# Replacements in an antibody Fv against a HicB-like antitoxin

The binder, an antibody Fv, covers a helix and neighbouring strands on a HicB-like antitoxin domain-containing protein. The helix mixes acidic and small nonpolar side chains, while the strands present aromatic rings.

Target sequence: MDYTVIIHDAEEGGYWVEVPALPGCFSQGESMEEALRNIEEAIAVHLDALTEEGKSAPPDIGWMVARVAVPTIQTQRTAARKRPHKV

Starting binder: VH: QVQLVQSGAEVKKPGSSVKVSCKASGGTFNTKSFSWVRQAPGQGLEYLGYIYTRLGSTNYNEKFKGRVTITADKSTSTAYMELSSLRSEDTAVYYCARDAYTSDNIPLSLDVWGQGTMVTVSS VL: DVVMTQSPLSLPVTLGQPASISCRSSQSHGLLSFLVTLNWFQQRPGQSPRRLIYKTSNRASGVPDRFSGSGSGTDFTLKISRVEAEDVGVYYCMQSSLFSATFGQGTKLEIK

Modelled complex:
Amino acid sequence: MDYTVIIHDAEEGGYWVEVPALPGCFSQGESMEEALRNIEEAIAVHLDALTEEGKSAPPDIGWMVARVAVPTIQTQRTAARKRPHKV
Amino acid sequence: QVQLVQSGAEVKKPGSSVKVSCKASGGTFNTKSFSWVRQAPGQGLEYLGYIYTRLGSTNYNEKFKGRVTITADKSTSTAYMELSSLRSEDTAVYYCARDAYTSDNIPLSLDVWGQGTMVTVSS
Amino acid sequence: DVVMTQSPLSLPVTLGQPASISCRSSQSHGLLSFLVTLNWFQQRPGQSPRRLIYKTSNRASGVPDRFSGSGSGTDFTLKISRVEAEDVGVYYCMQSSLFSATFGQGTKLEIK
Repeated sequence: MDYTVIIHDAEEGGYWVEVPALPGCFSQGESMEEALRNIEEAIAVHLDALTEEGKSAPPDIGWMVARVAVPTIQTQRTAARKRPHKV
Repeated sequence: QVQLVQSGAEVKKPGSSVKVSCKASGGTFNTKSFSWVRQAPGQGLEYLGYIYTRLGSTNYNEKFKGRVTITADKSTSTAYMELSSLRSEDTAVYYCARDAYTSDNIPLSLDVWGQGTMVTVSS
Repeated sequence: DVVMTQSPLSLPVTLGQPASISCRSSQSHGLLSFLVTLNWFQQRPGQSPRRLIYKTSNRASGVPDRFSGSGSGTDFTLKISRVEAEDVGVYYCMQSSLFSATFGQGTKLEIK
């Protein structure tokens, strides 16, 4: 089973990762490769916990990535994400 | 009920290695993490590292990298910790502990502990 | 690396009175708090450690409700509402992720 992950730059350096379909499932690493290895284990642990709790694994659906354009002259809002993604 | 039973006390010479076992009974082994923690006489607890038995993945406290190896044998439900190049400062009680993950608490929490194994390093 | 600092290191308490133990992390939980949790352990004389609190404030199974945990950011507290003779021992905080853990120095609780 595959899960989509979102990789973030950490301000302190390195990366942290979240899993949209599994709220509460996170990892971090000094490198992207380490962060991705760590999220694989975190996902496995999370699914094991769900199974022991008698719960089914949530499917990797029900979310999307999009980009929006915002005016550059006047804004106090966070800038839109860099690239659109369609599921 | 889950129990962790550790191997007996050991006396070792400096420069040698020790391998401590931790047998789990009364619960699941193949989906858990097993951590090792030590306590020198009169001192506090010191975390060494863990193994997640499903994947065989490990992580070690940097202080002990290169000297500590943590393994698991699924067929006997036993975790092991081996510490090499022993020094007198390694004299301690070594504990194993298991993590019982929940979907709302994934970080290590060490919910079940073994009885401890005294390792004495003396010349 | 993370350093966990407990205060006080020695805590004499009169039976029936409250007790409070502080634990401070050298790294703020607030920046990446979802990656780590704070746990508390009790070690009675001659015994293995026992988990009291996980995830800051959740009591472990079988732990009396006179024990409570609280805190956020870098500062955490274990409270005992009414100390009993069986509470004698050393208390440790531990900050952990899925991949690592760090203990505080311990706080020795004694009946005076």

All structures and effects on binding described here come from computation, not experiment. HC and LC mark the binder's heavy and light chains, each numbered sequentially, and residues without a prefix belong to the target. Each mutant is compared with the parent sequence, the best design so far.

## HC T53->V + LC F99->H

Q: What comes of HC T53->V + LC F99->H, in CDR-H2 and CDR-L3?

A: The mutant scores above the start and becomes the parent sequence. HC 53 makes no steady target contact either way. The histidine lies against N38 and E41, as the phenylalanine did. A polar ring may suit these polar neighbours better, but neither replacement is tested alone.

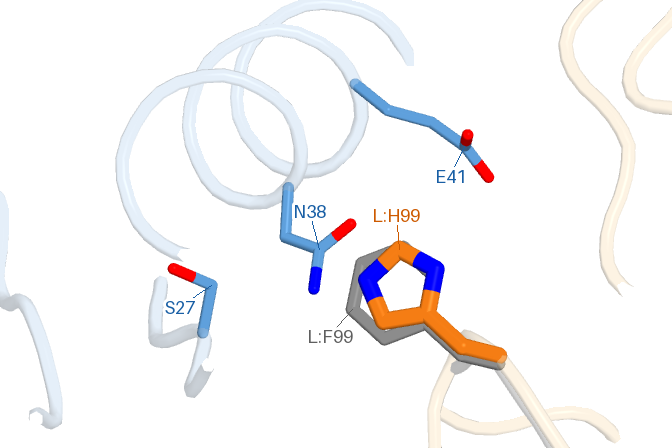
LC F99->H, with the old side chain gray, the new one orange, and target S27, N38 and E41 blue. Throughout, dashed lines are the polar contacts of just the one model drawn; the text counts only contacts that most of the models share.

## HC F34->Y + HC D99->S

Q: How does HC F34->Y + HC D99->S fare, in CDR-H1 and CDR-H3?

A: It scores above the parent sequence, and both replacements are kept. Neither position steadily touches the target before or after, so direct contacts do not explain the gain. Removing a negative charge might help against an acidic helix.

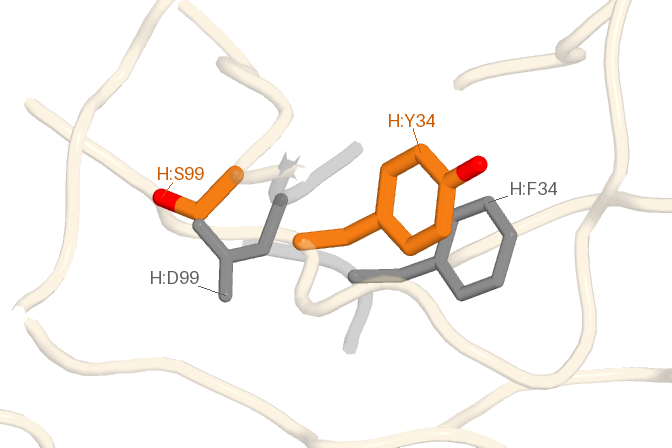
HC F34->Y + HC D99->S, with no target residue near enough to draw.

## HC S103->R + LC F34->Y

Q: What does HC S103->R + LC F34->Y do, in CDR-H3 and CDR-L1?

A: This pair scores far below the parent sequence and is dropped. The serine hydrogen-bonds to E53 through both side-chain and backbone interactions. Arginine substitutes a salt bridge but brings its charge near the positive K55. On the LC, tyrosine leaves W16 and bonds to the backbone of G24. Either change could be costly.

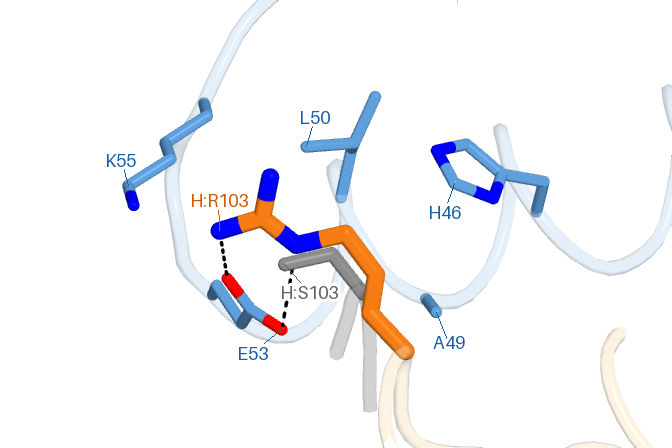
HC S103->R beside target H46, L50, E53 and K55.

## HC T31->H + HC I106->L

Q: And HC T31->H + HC I106->L, in CDR-H1 and CDR-H3?

A: The mutant scores below the parent sequence, which stays. Histidine preserves the threonine's contacts with D48 and E52, hydrogen bond included. Leucine keeps H46 but trades V45 for C25. Its different branching may fit the helix less well, though the two effects cannot be separated.

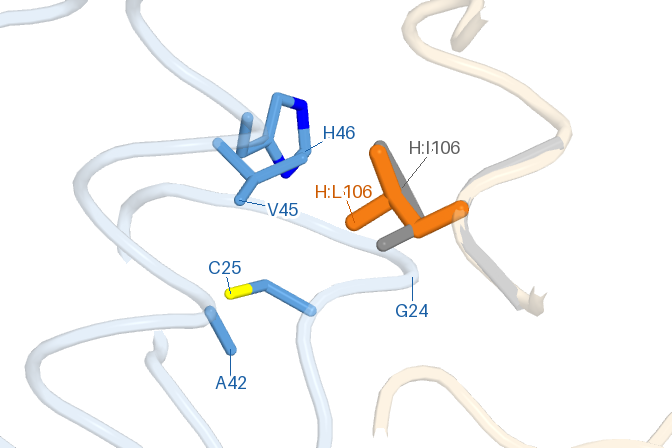
HC I106->L among target C25, V45 and H46.

## HC T31->V + LC L31->F

Q: Where does HC T31->V + LC L31->F land, altering each chain's first CDR?

A: It scores level with the parent sequence and is not kept. Valine still rests on D48 and E52 but lacks the hydroxyl that bonds to E52, suggesting that this bond is dispensable. Neither residue at LC 31 has a steady target partner.

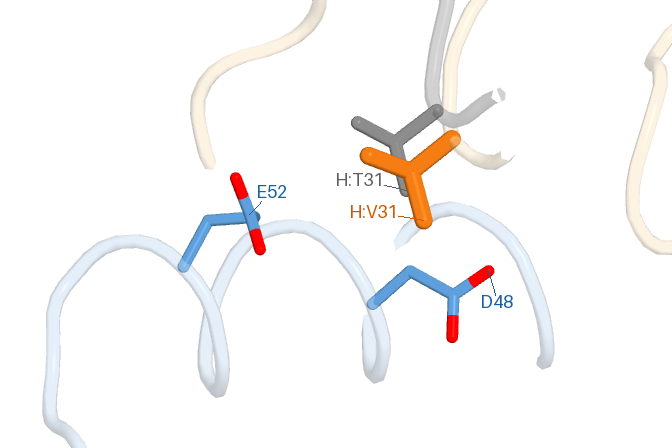
HC T31->V next to target D48 and E52.

## HC Y52->H

Q: What follows from HC Y52->H, in CDR-H2?

A: Histidine scores below tyrosine, which is retained. The tyrosine leans on V45 and hydrogen-bonds to D48, whereas the smaller ring only grazes E41, V45 and D48. It is probably too short to do the same work.

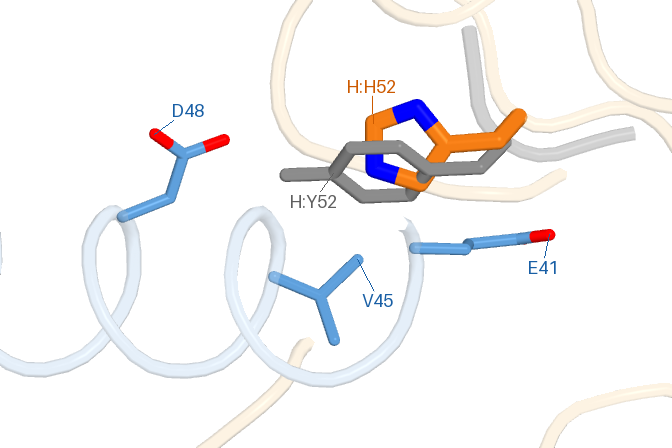
HC Y52->H with target E41, V45 and D48.

## HC S99->T

Q: How does HC S99->T compare, adding a methyl group in CDR-H3?

A: The two score about the same, so serine stays. Neither residue steadily touches the target. Hydrogen bonds shift elsewhere, appearing at E52 and the A44 backbone and disappearing at the N38 backbone, with no evident net effect.

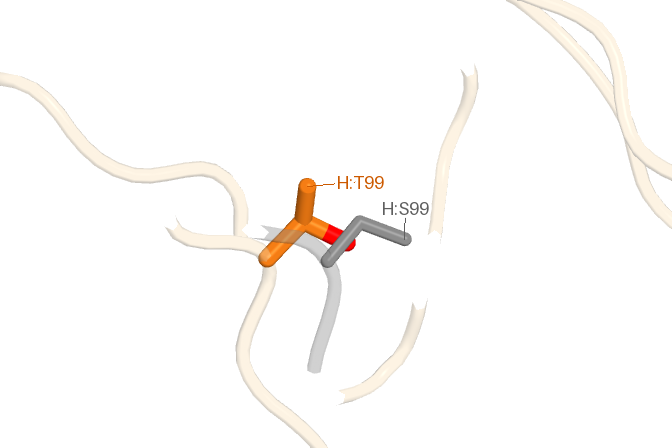
HC S99->T, with no target residue in drawing range.

## HC Y52->R

Q: What happens when HC Y52->R adds a positive charge?

A: The mutant scores below the parent sequence and is set aside. Arginine keeps contact with V45 and forms a salt bridge with E41, but the hydrogen bond to D48 goes, as does the packing of HC Y50 against E41. The new charge pair apparently fails to repay these losses.

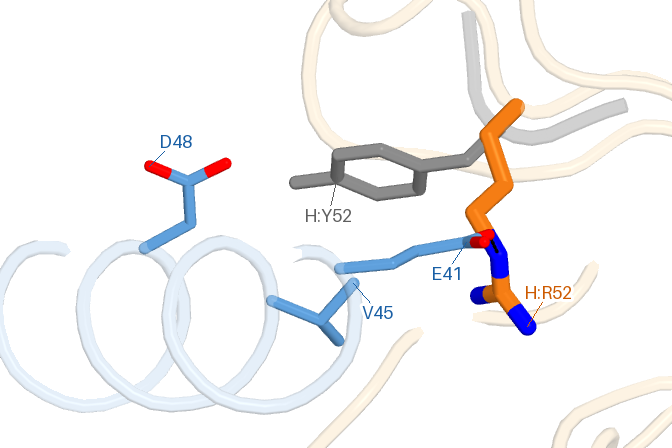
HC Y52->R facing target E41, V45 and D48.

## HC T28->R + HC Y52->F

Q: What about HC T28->R + HC Y52->F, in CDR-H1 and CDR-H2?

A: Scoring far below the parent sequence, the pair is discarded. HC 28 merely brushes E52 in both forms. Phenylalanine sits against E41 and V45 but has no hydroxyl for D48. That loss is a plausible cause, although the arginine may contribute.

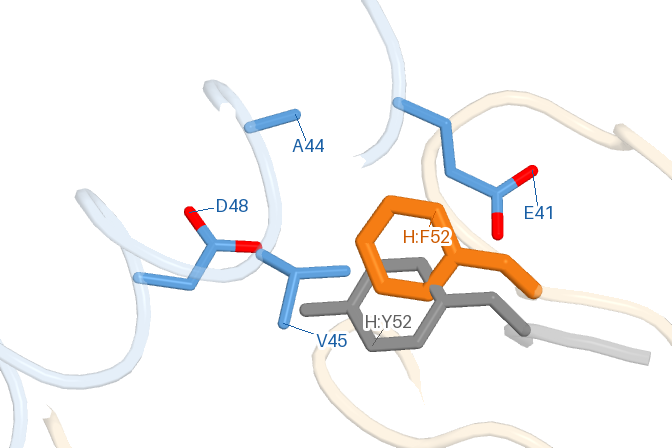
HC Y52->F near target E41, A44, V45 and D48.

## HC S103->N

Q: How does HC S103->N turn out, in CDR-H3?

A: It scores below the parent sequence, so serine remains. Asparagine keeps the L50 contact and the backbone hydrogen bond with E53, but gives up the other E53 bond and gains one to H46. A small hydroxyl seems better placed for this glutamate.

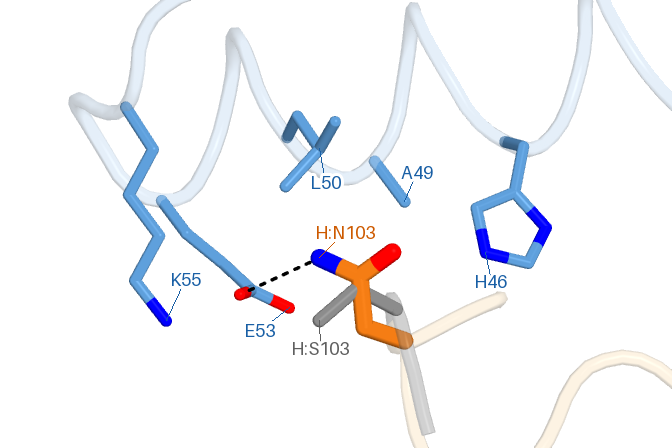
HC S103->N alongside target H46, L50 and E53.

## HC R54->S + HC Y101->V

Q: What is the effect of HC R54->S + HC Y101->V, in CDR-H2 and CDR-H3?

A: The mutant scores far below the parent sequence and goes no further. In the parent, the arginine forms a salt bridge with D48 and the tyrosine covers V45. The shorter side chains presumably cannot do this, but the mutant cannot be placed reliably on the target, so its contacts are unknown.

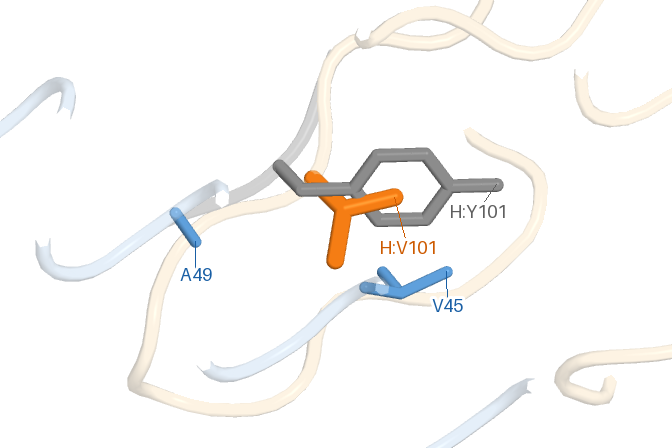
HC Y101->V with target V45 and A49.

## HC P107->F

Q: What does HC P107->F bring to CDR-H3?

A: It scores above the parent sequence and takes its place. Neither proline nor phenylalanine holds a target contact, but neighbouring HC I106 now also reaches C25. The benefit may be indirect, with the loop settling differently once proline's backbone constraint is lifted.

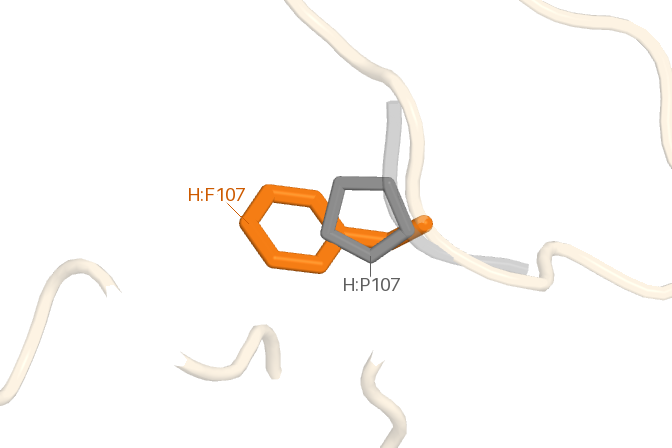
HC P107->F, with no target residue close enough to show.

## LC F34->G

Q: How does LC F34->G perform, in CDR-L1?

A: It scores on a par with the parent sequence, which is unchanged. Phenylalanine lies against W16 and F26, while glycine hardly reaches F26. This aromatic contact therefore appears to add little to predicted binding.

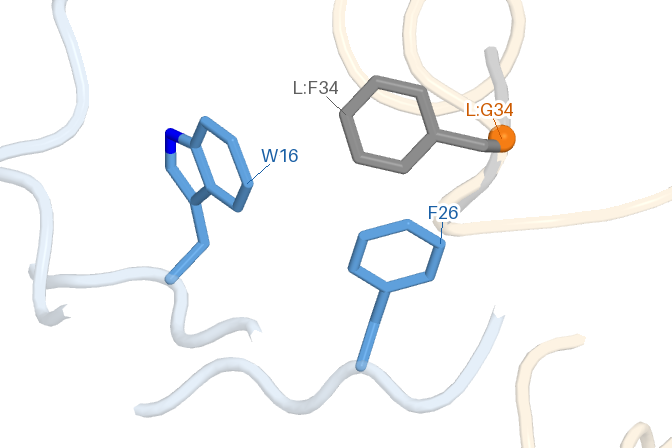
LC F34->G beside target W16 and F26.

## HC Y52->V

Q: Where does HC Y52->V leave the design?

A: Valine scores far below tyrosine and is rejected. It touches E41 but loses both the V45 contact and the D48 hydrogen bond, and LC L98 also comes off V45. Gains elsewhere, including a salt bridge from HC K32 to E52, apparently cannot compensate.

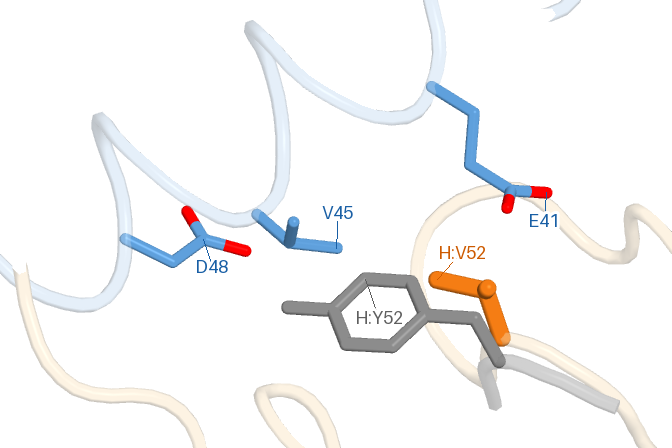
HC Y52->V near target E41, V45 and D48.

## LC L32->K + LC L35->Y

Q: What results from LC L32->K + LC L35->Y, both in CDR-L1?

A: The pair scores much like the parent sequence and is not adopted. Lysine loses the leucine's contact with W16. Tyrosine maintains contacts with W16, F26 and Q28 and adds a hydrogen bond to E12. The effects may cancel, or both may be small.

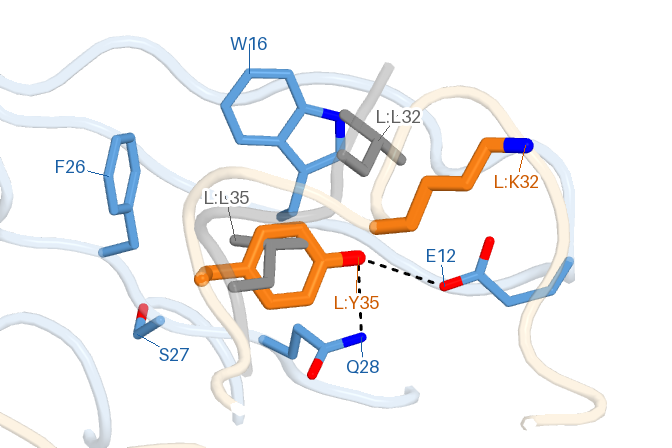
LC L32->K + LC L35->Y with target E12, W16, F26 and Q28.

## HC R54->Y

Q: How does HC R54->Y fare, in CDR-H2?

A: It scores far below the parent sequence, so arginine stays. Arginine lies along D48 and pairs with its charge, while neutral tyrosine scarcely meets it. Losing that salt bridge is the likeliest cause, though other contacts also shift.

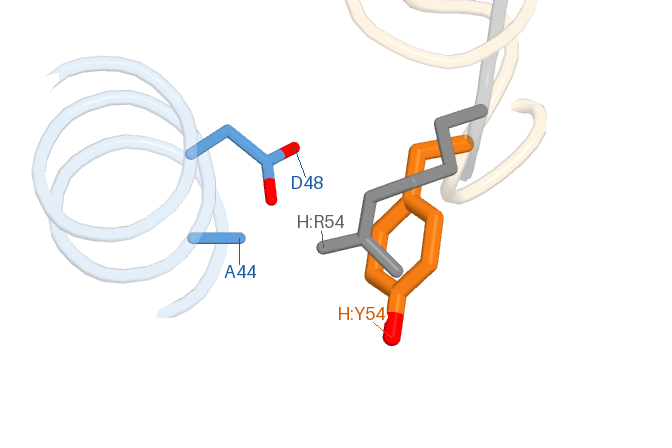
HC R54->Y next to target A44 and D48.

## What this target wants from a binder

The best design carries HC F34->Y + HC T53->V + HC D99->S + HC P107->F + LC F99->H. It scores far above the start, and its interface is predicted with confidence.

Final binder: VH: QVQLVQSGAEVKKPGSSVKVSCKASGGTFNTKSYSWVRQAPGQGLEYLGYIYVRLGSTNYNEKFKGRVTITADKSTSTAYMELSSLRSEDTAVYYCARSAYTSDNIFLSLDVWGQGTMVTVSS VL: DVVMTQSPLSLPVTLGQPASISCRSSQSHGLLSFLVTLNWFQQRPGQSPRRLIYKTSNRASGVPDRFSGSGSGTDFTLKISRVEAEDVGVYYCMQSSLHSATFGQGTKLEIK

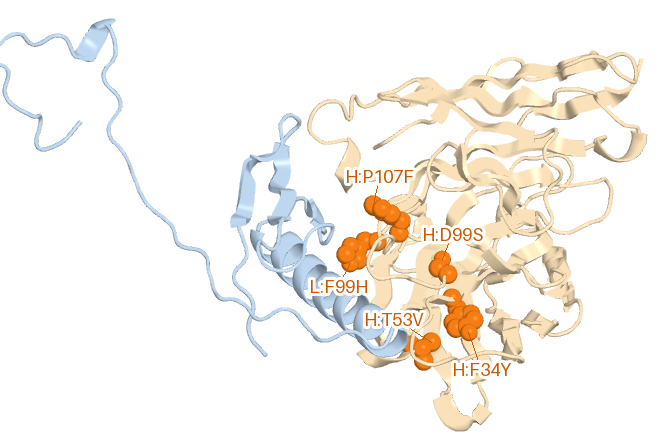
The final complex, with the target pale blue, the binder pale orange, and side chains that differ from the start as orange spheres.

The predictions favor a binder that engages D48 through both a tyrosine at HC 52 and an arginine at HC 54, with a small serine at HC 103 bonding to E53. Around these, HC Y101, HC I106 and LC L98 cover V45 with hydrophobic surface, while HC Y50, HC S57 and LC H99 hydrogen-bond to E41, though their individual contributions are untested.

The predictions also favor some changes away from the contact surface, since only LC H99 among the retained replacements steadily touches the target. CDR-L1, over the aromatic strands, tolerates several replacements without gain. The changes to avoid are those that give up the bonds to D48 or the serine's hold on E53, even when they offer a new salt bridge or hydrogen bond in exchange.